# Design review: an antibody Fv against an Alteromonas helix-turn-helix protein

The binder covered a patch of helices, strands and loops on a helix-turn-helix domain-containing protein from Alteromonas, where hydrophobic side chains lay among charged ones. All structures described here were computer models of target and binder together, and all binding outcomes were predictions drawn from them rather than measurements.

Target sequence: MKNEHQKNSLESTYVDLINSKQLSQSELRLYIIIYSSSQEAFANGQLYSPSQEALGHILGCSQPQISRGLKKLSELGLIDYKDYRHNGAKLCIPVKPESAAKILSLH

Starting Fv: VH: EVQLVESGGGLVQPGGSLRLSCAASGFTFSNYNMHWVRQAPGKGLEWVASISPKFGLTYYADSVKGRFTISADTSKNTAYLQMNSLRAEDTAVYYCARGSTPNSPIPRTSFDYWGQGTLVTVSS VL: DIQMTQSPSSLSASVGDRVTITCRASQSIFGFLAWYQQKPGKAPKLLIYSASNLESGVPSRFSGSRSGTDFTLTISSLQPEDFATYYCQQYLSETLTFGQGTKVEIK

Structure prediction before any mutation:
């Protein structure tokens, strides 16, 4: 019961993200890739610091498209995208999907 | 200069309610996360709640979740802590603090400015 | 939650002594650690952020260092005004936690 409740809550959260009118399909995909990659990096004892070129390869998008998407996600507050002295690369720390859904529901 | 001034502390019975205020000045209020940190008499510091006014996100310690509500009024440069269903273990000096990192949706921050605190006593 | 364990709980030292206080995180917090000084009846004061960066206006006798999940606050030459309780704080996660404090008494 607890596992099914937790699973249903997570599914509801992703449905809310998919239905948001504030993100394009590509911007939503960018957020999801950032979140999942960040969780994997953190599980391996690392902070996520992607190059925009690498994200473009993953998503099949040009680097300017990625740059615009990262800017929009950051301005909305779905990611915290700052230079934390990680060898000149910006750290990309996403908010949790539940917080992302909450932010998107307010606008 | 940055200033934070808490008010609203006092004596309240268990199960009661109290609202704390934190009046802020000397900085662009909406760009900074605001936090409440408490300290029971003779004890250490305990983070209570945080708000990101810019992004509309709130965060709570498990010990207060469901009972306390943090909010902010950016037109008044004031953060609030509504405390309901108060318990004896909520007795503490309550500090408000400013997060040092502006424009962050996450309370990932040190606290660079603190108020002087306001005492809340929960007793019969 | 990320637990922060400080040691020692208290210490006594003479003016001029080198004092070390340690803080251990229950998991990696990278460099997301701050140190605070609190004098009786006063609010805490930020000393160090990002594990080793001295806050503006803090005397240079204070320093911070990190080795893995172990963090150290050092006072190179203890002064009478350094009588206080010191706290570490992690700020990696969305639930912020403090160490239990270290009381420094001047002999």
């Amino acid at each position: 019961m607890k596992n099914e409740h937790q699973k249903n809550s997570l599914e509801s959260t992703y449905v809310d993200l998919i239905n948001s009118k504030q993100l394009s399909q590509s911007e939503l995909r960018l957020y999801i890739i950032i979140y999942s990659s960040s969780q994997e990096a953190f599980a391996n004892g690392q902070l996520y610091s992607p190059s925009q070129e690498a994200l473009g390869h993953i998503l099949g998008c040009s680097q300017p498209q990625i740059s615009r998407g990262l800017k929009k996600l950051s301005e909305l507050g779905l990611i915290d995208y700052k230079d934390y002295r990680h060898n000149g690369a910006k750290l990309c720390i996403p908010v949790k999907p539940e917080s992302a859904a909450k932010i998107l529901s307010l606008h | 200069e940055v200033q934070l001034v808490e008010s609203g502390g006092g004596l309240v019975q268990p199960g009661g309610s109290l609202r704390l205020s934190c009046a802020a000045s000397g900085f662009t209020f909406s760009n900074y996360n605001m936090h409440w940190v408490r300290q029971a008499p003779g004890k250490g510091l305990e983070w209570v709640a945080s708000i990101s006014p810019k992004f509309g996100l709130t965060y709570y310690a498990d010990s207060v979740k469901g009972r306390f509500t943090i909010s902010a009024d950016t037109s008044k440069n004031t953060a609030y802590l509504q405390m309901n269903s108060l318990r004896a273990e909520d007795t503490a000096v309550y500090y408000c603090a400013r997060g040092s990192t502006p424009n962050s949706p996450i309370p990932r921050t040190s606290f660079d400015y603190w108020g002087q605190g306001t005492l809340v006593t929960v007793s019969s | 939650d990320i637990q922060m364990t400080q040691s020692p709980s208290s210490l006594s030292a003479s003016v001029g002594d080198r004092v070390t206080i340690t803080c251990r995180a229950s998991q990696s917090i990278f460099g997301f650690l701050a140190w605070y000084q609190q004098k009786p009846g006063k609010a805490p004061k930020l000393l160090i952020y990002s594990a080793s960066n001295l806050e503006s206006g803090v005397p240079s006798r204070f320093s911070g260092s990190r080795s893995g999940t172990d963090f150290t606050l050092t006072i190179s030459s203890l002064q009478p005004e350094d009588f206080a309780t010191y706290y570490c704080q992690q700020y990696l996660s969305e639930t912020l936690t403090f160490g239990q404090g270290t009381k420094v008494e001047i002999k």

Binder residues are marked VH or VL and numbered sequentially along each chain, without an antibody numbering scheme.

In the starting model, VH F55 and L57 of CDR-H2 rested on the target's helical side, around L76 and I103. CDR-H3 crossed the strands bearing target D80, K82 and I93. VL F30 and F32 of CDR-L1 both met target L47, while VL E94 of CDR-L3 paired with target K96. Each round tested a mutation against the baseline, meaning the best design so far.

## Round 1: VH L57D

With VH L57D, the modelled interface deteriorated sharply. Leucine had packed against target S99 and I103, whereas the aspartate variant could not be placed reliably. A short, charged side chain probably paid to shed water without replacing the hydrophobic contact.

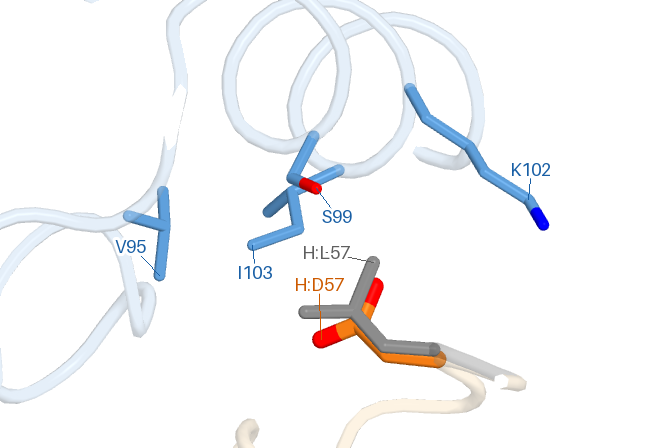
VH L57D, laid onto the earlier design's pose, with the old side chain gray, the new one orange and target V95, S99, K102 and I103 blue. Only one of the repeated predictions is pictured each time, with dashes for its possible hydrogen bonds; the text counts only contacts that most of the models share.

## Round 2: VL N53T

VL N53T performed about level with the baseline in silico and was not kept. Neither asparagine nor threonine made a lasting target contact from this CDR-L2 position, which plausibly explained the indifference.

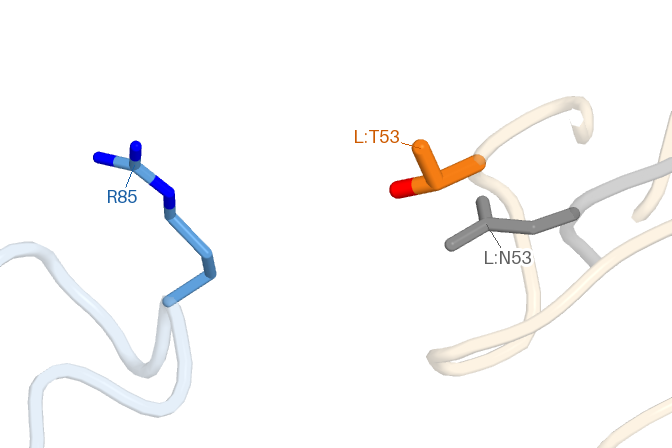
VL N53T shown with target R85.

## Round 3: VH F55I

VH F55I underperformed in silico. The phenyl ring had lain against target L76 and G77, but isoleucine only grazed these residues, E75 and H107. The binder shifted, bringing VH I106 against target G77, I79 and D80. Meanwhile VH L57 left target S99, VH T101 left target K82, and VH S104 lost its hydrogen bond to target D80. A branched side chain seemed a poor substitute for a flat ring over the exposed backbone of a glycine.

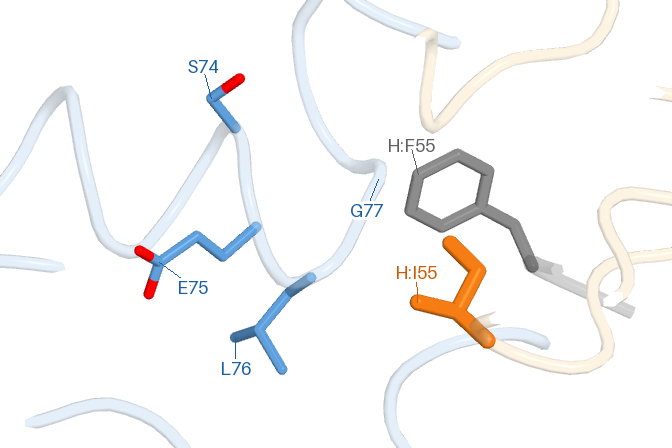
VH F55I beside target S74, E75, L76 and G77.

## Round 4: VH F55P

The modelled interface deteriorated with VH F55P. In place of the ring's packing on target L76 and G77, proline merely brushed E75 and L76. The pose moved, and VH I106 again gained target G77, I79 and D80, while VH L57 lost target S99 and VH P105 lost target D80 and V95. Proline probably lacked the reach, and may also have constrained the loop.

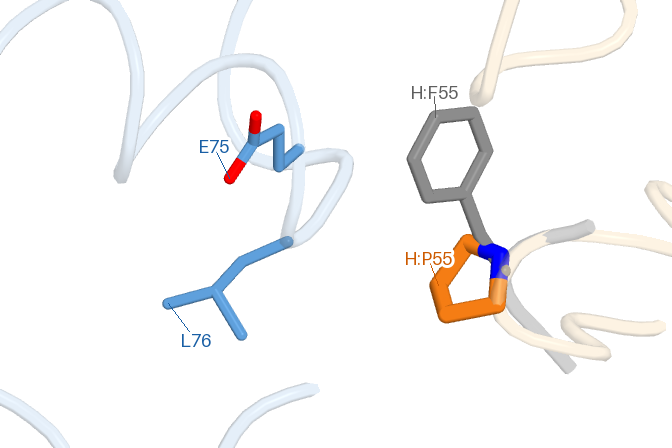
VH F55P near target E75 and L76, with the old binder laid onto the new pose.

## Round 5: VH F55L

VH F55L underperformed by a wide margin in silico. No dependable pose emerged to show what replaced the contacts with target L76 and G77. Hydrophobicity alone was apparently insufficient here.

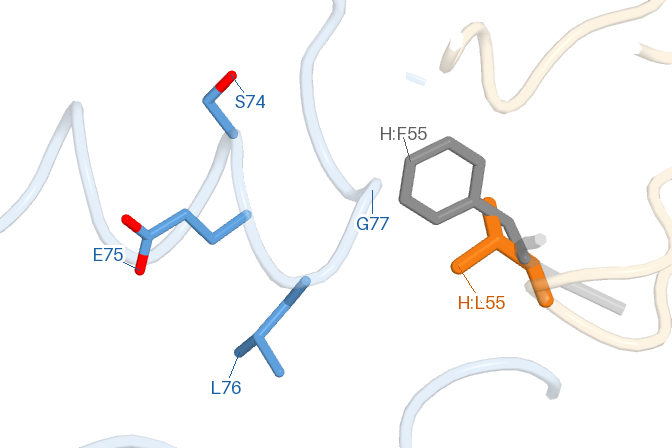
VH F55L with the target stretch from S74 to G77.

## Round 6: VL E94W

VL E94W left the predicted outcome essentially unchanged, so the baseline stood. The salt bridge to target K96 gave way to tryptophan packing against P94 and K96. VH I106 traded target V95 for D80, and VL F30 lost target G45. Either the new packing offset the losses, or the salt bridge had contributed little.

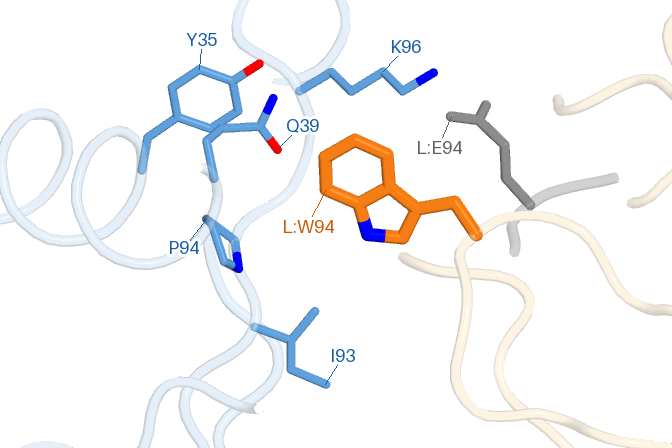
VL E94W among target Y35, Q39, I93, P94 and K96.

## Round 7: VL F32V

After VL F32V, the modelled interface deteriorated. Phenylalanine had reached target L47 and Y84, while valine held no consistent contact. VH L57 picked up target K102, but this apparently could not make up for removing a ring from two large hydrophobic neighbours.

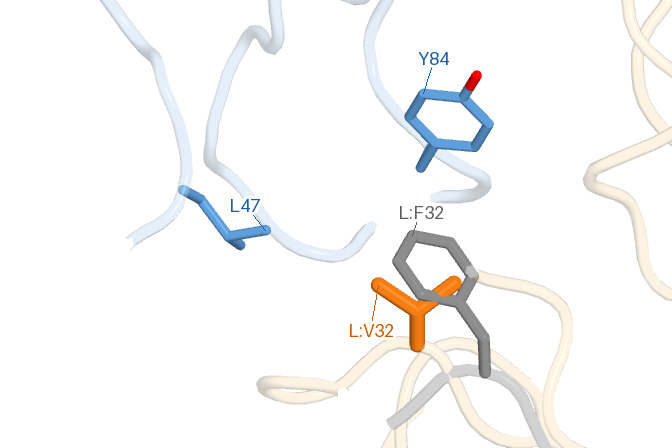
VL F32V with target L47 and Y84.

## Round 8: VL G31W

VL G31W outperformed the baseline in silico and was carried forward. Glycine had made no stable contact from this CDR-L1 position, whereas tryptophan lay against target L47, R85 and L91. An indole suits both leucine side chains and the long arm of arginine, so the gain probably came from burying more surface while existing contacts stayed in place.

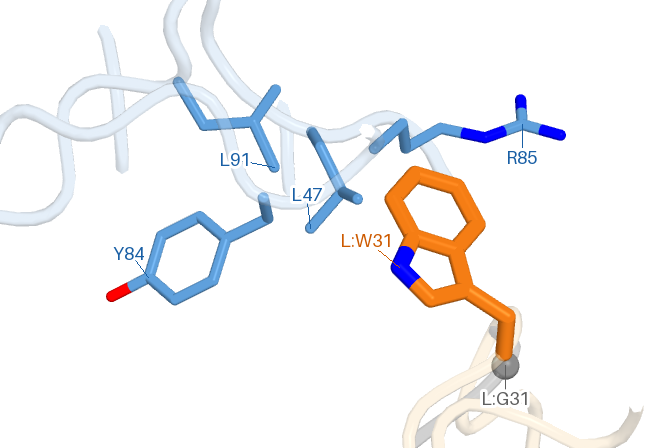
VL G31W with target L47, Y84, R85 and L91.

## Round 9: VH S104D

On the baseline now carrying VL W31, VH S104D underperformed severely in silico. Serine had hydrogen-bonded to target D80, and the variant had no trustworthy pose. Replacing a hydroxyl donor with a carboxylate likely set two negative charges against each other, despite the nearby target K82.

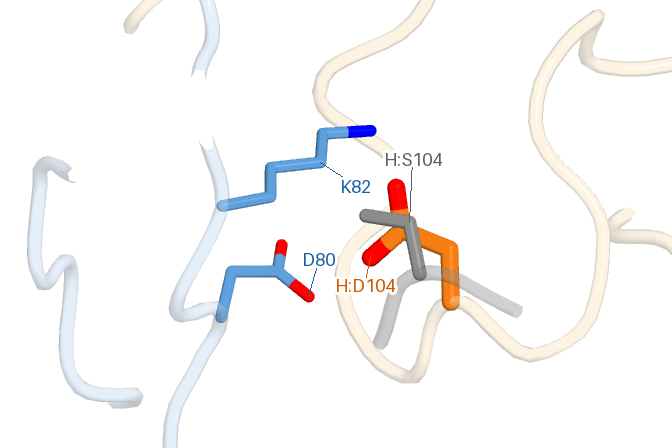
VH S104D beside target D80 and K82.

## Round 10: VL F30Y

The modelled interface deteriorated under VL F30Y. Phenylalanine had packed along target G45, Q46 and L47. Tyrosine kept the packing on Q46 and L47 and formed hydrogen bonds to the backbone of G45 and Q46. These contacts did not explain the decline, although the hydroxyl may have cost more to desolvate than its bonds returned.

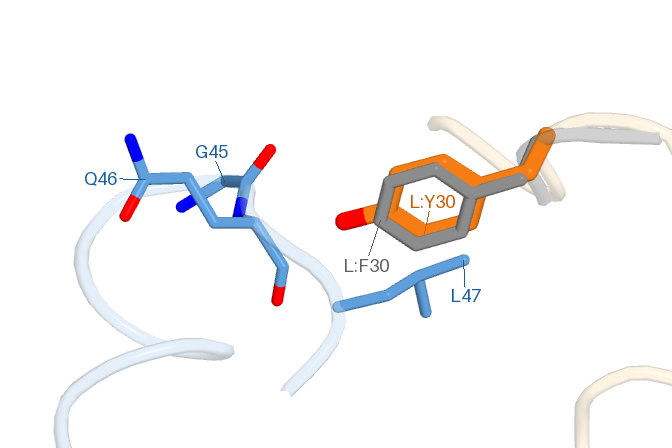
VL F30Y alongside target G45, Q46 and L47.

## Round 11: VH I106K

VH I106K made the modelled interface deteriorate steeply. Lysine retained isoleucine's contact with target V95 and added a hydrogen bond to the backbone of target P94, but the backbone of VH N103 lost its bond to target K82. A charge was probably costly on this largely nonpolar spot and may have disturbed CDR-H3.

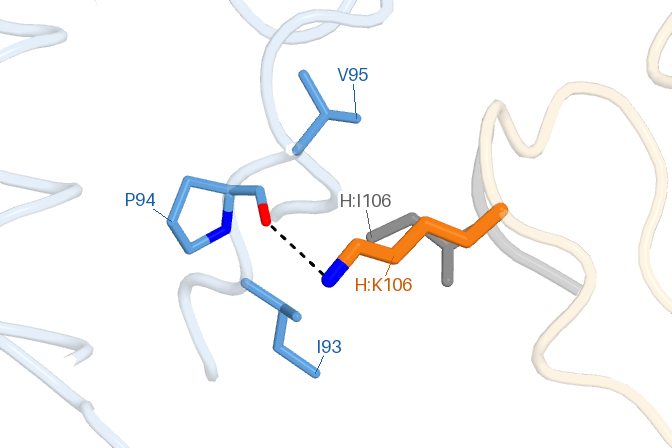
VH I106K with target I93, P94 and V95.

## Round 12: VH L57H

In silico, VH L57H underperformed the baseline. Histidine abandoned leucine's site on target S99 and I103 to lie on L76 and hydrogen-bond to the backbone of E75. VH F55 lost target L76, and VH P105 lost target V95. VL F32 gained target I93, while VL E94 exchanged its salt bridge for hydrogen bonds to target S99 and the K96 backbone. Together with round 1, this suggested that the surface around target I103 preferred a nonpolar partner.

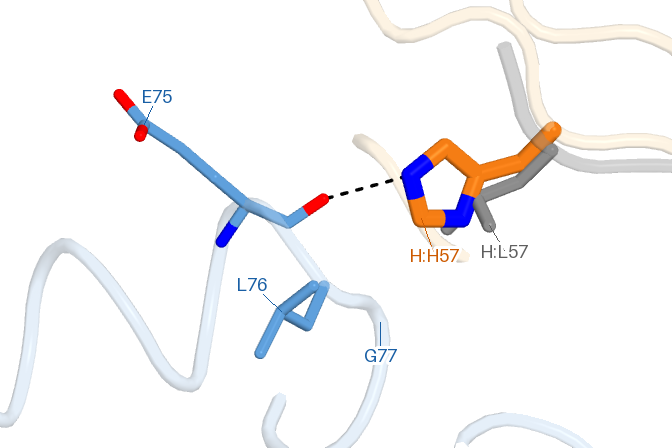
VH L57H near target E75, L76 and G77, with the old binder laid onto the new pose.

## Round 13: VH F55M

A large deterioration of the modelled interface followed VH F55M. Methionine kept the contact with target G77 but lost L76. Its narrow, flexible chain presumably could not cover both as the ring had.

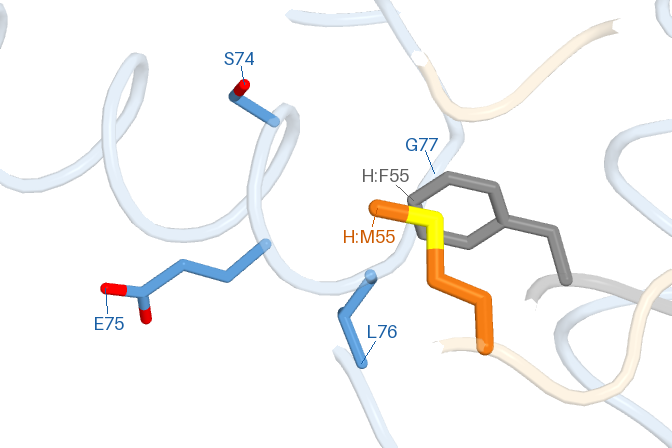
VH F55M beside target S74, E75, L76 and G77.

## Round 14: VH F55L

VH F55L, repeated with VL W31 present, underperformed in silico, though less heavily than in round 5. Leucine only skimmed target L76 and G77, where phenylalanine had packed, and VH L57 lost target S99. This again pointed to the value of the ring's size and shape.

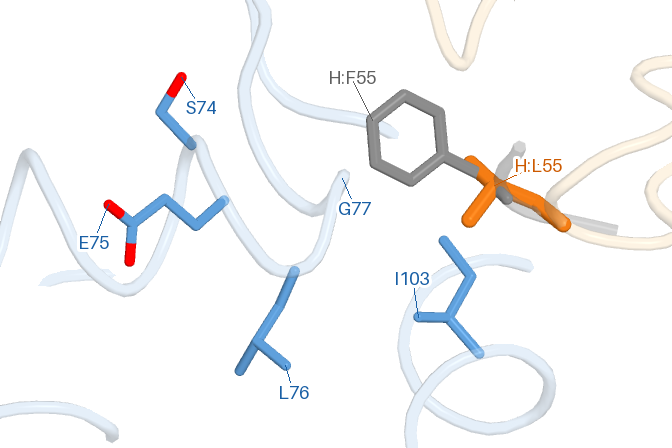
VH F55L with target S74 to G77 and I103.

## Round 15: VL E94D

The modelled interface improved with VL E94D, which joined the baseline. Glutamate had formed a salt bridge with target K96, which the shorter aspartate scarcely reached. Elsewhere, the backbone of VH G56 gained a hydrogen bond to target K102, VH I106 moved from target V95 onto D80 and I93, and VH R108 lost target I93. The local contact did not account for the gain, which may have come from the way VH settled.

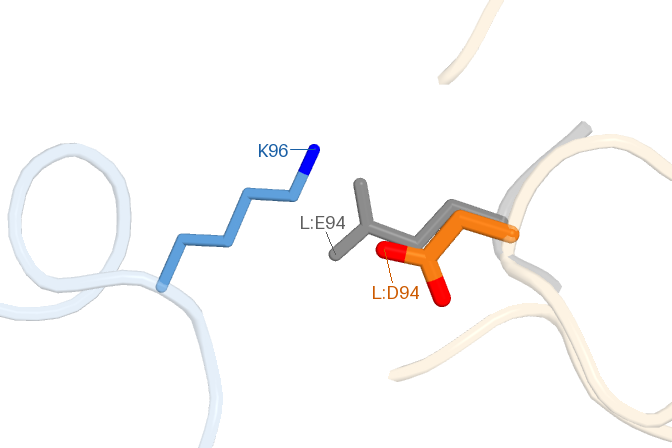
VL E94D with target K96.

## Round 16: VH S104N

VH S104N greatly underperformed the updated baseline in silico. Like serine, asparagine hydrogen-bonded to target D80, but VH P105 and I106 both lost their packing there, and VH N103 lost its backbone bond to target K82. Earlier contacts returned: VH I106 with target V95, VH R108 with target I93, and a salt bridge to target K96, now from VL D94. Since aspartate had also fared poorly, the position probably had little room for anything larger than serine.

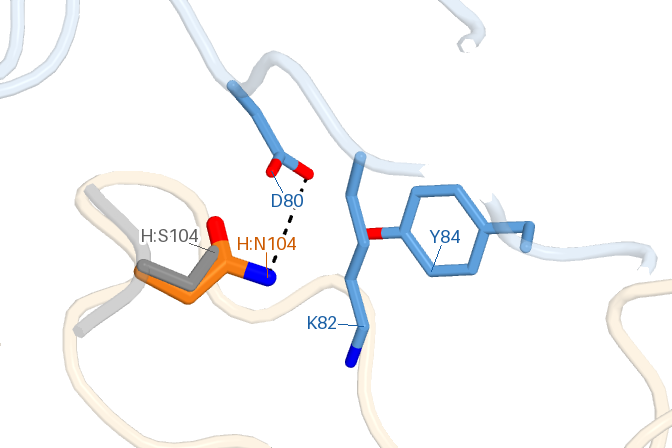
VH S104N with target D80, K82 and Y84.

## Round 17: VH P105E

With VH P105E, the modelled interface deteriorated drastically. Proline had nestled among target G77, D80 and V95, and the glutamate variant yielded no reliable placement. The mutation likely loosened the loop while bringing a negative charge close to target D80.

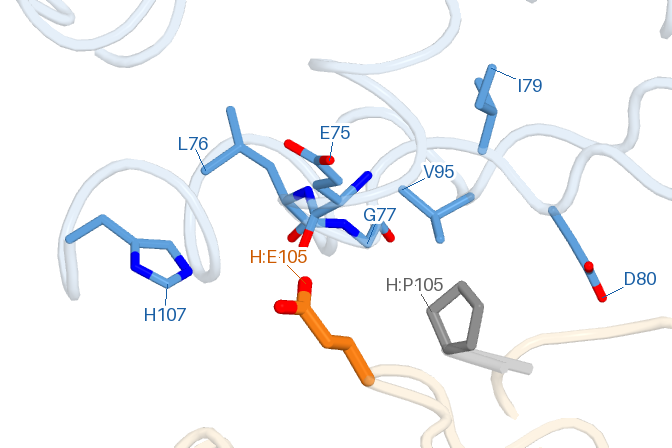
VH P105E amid target residues including G77, I79, D80 and V95.

## The final design

The best design carried VL G31W and VL E94D, with VH unchanged. It far outperformed the start in silico, and its interface was predicted with confidence.

Final Fv: VH: EVQLVESGGGLVQPGGSLRLSCAASGFTFSNYNMHWVRQAPGKGLEWVASISPKFGLTYYADSVKGRFTISADTSKNTAYLQMNSLRAEDTAVYYCARGSTPNSPIPRTSFDYWGQGTLVTVSS VL: DIQMTQSPSSLSASVGDRVTITCRASQSIFWFLAWYQQKPGKAPKLLIYSASNLESGVPSRFSGSRSGTDFTLTISSLQPEDFATYYCQQYLSDTLTFGQGTKVEIK

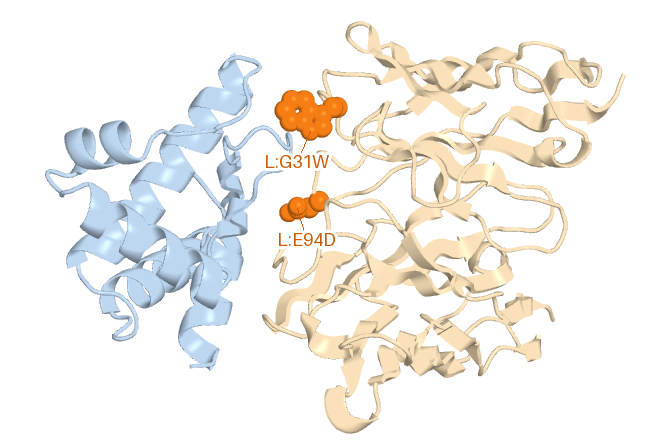
The whole final complex, with the target pale blue, the binder pale orange and the side chains from VL G31W and E94D as orange spheres.

## What this target wanted from a binder

On the helical side, the predictions favored a flat aromatic ring at VH 55 over target L76 and G77, and a nonpolar leucine at VH 57 against target S99 and I103. Around target D80 and I93, they favored a small hydrogen-bond donor at VH 104, proline at VH 105 and a hydrophobic side chain at VH 106.

Around target L47, the models preferred an aromatic cluster of VL F30, W31 and F32, with the tryptophan extending to target R85 and L91. At VL 94 they preferred the shorter aspartate, and a salt bridge to target K96 appeared dispensable.

The predictions argued against nonaromatic replacements at VH 55, polar ones at VH 57, new charges at VH 104 to 106, extra bulk at VH 104, a hydroxyl on the VL 30 ring and a small side chain at VL 32. New hydrogen bonds from VL Y30, VH K106 and VH H57 all accompanied poorer predicted binding, so the models favored keeping and extending well-fitted hydrophobic packing over adding polar groups to it.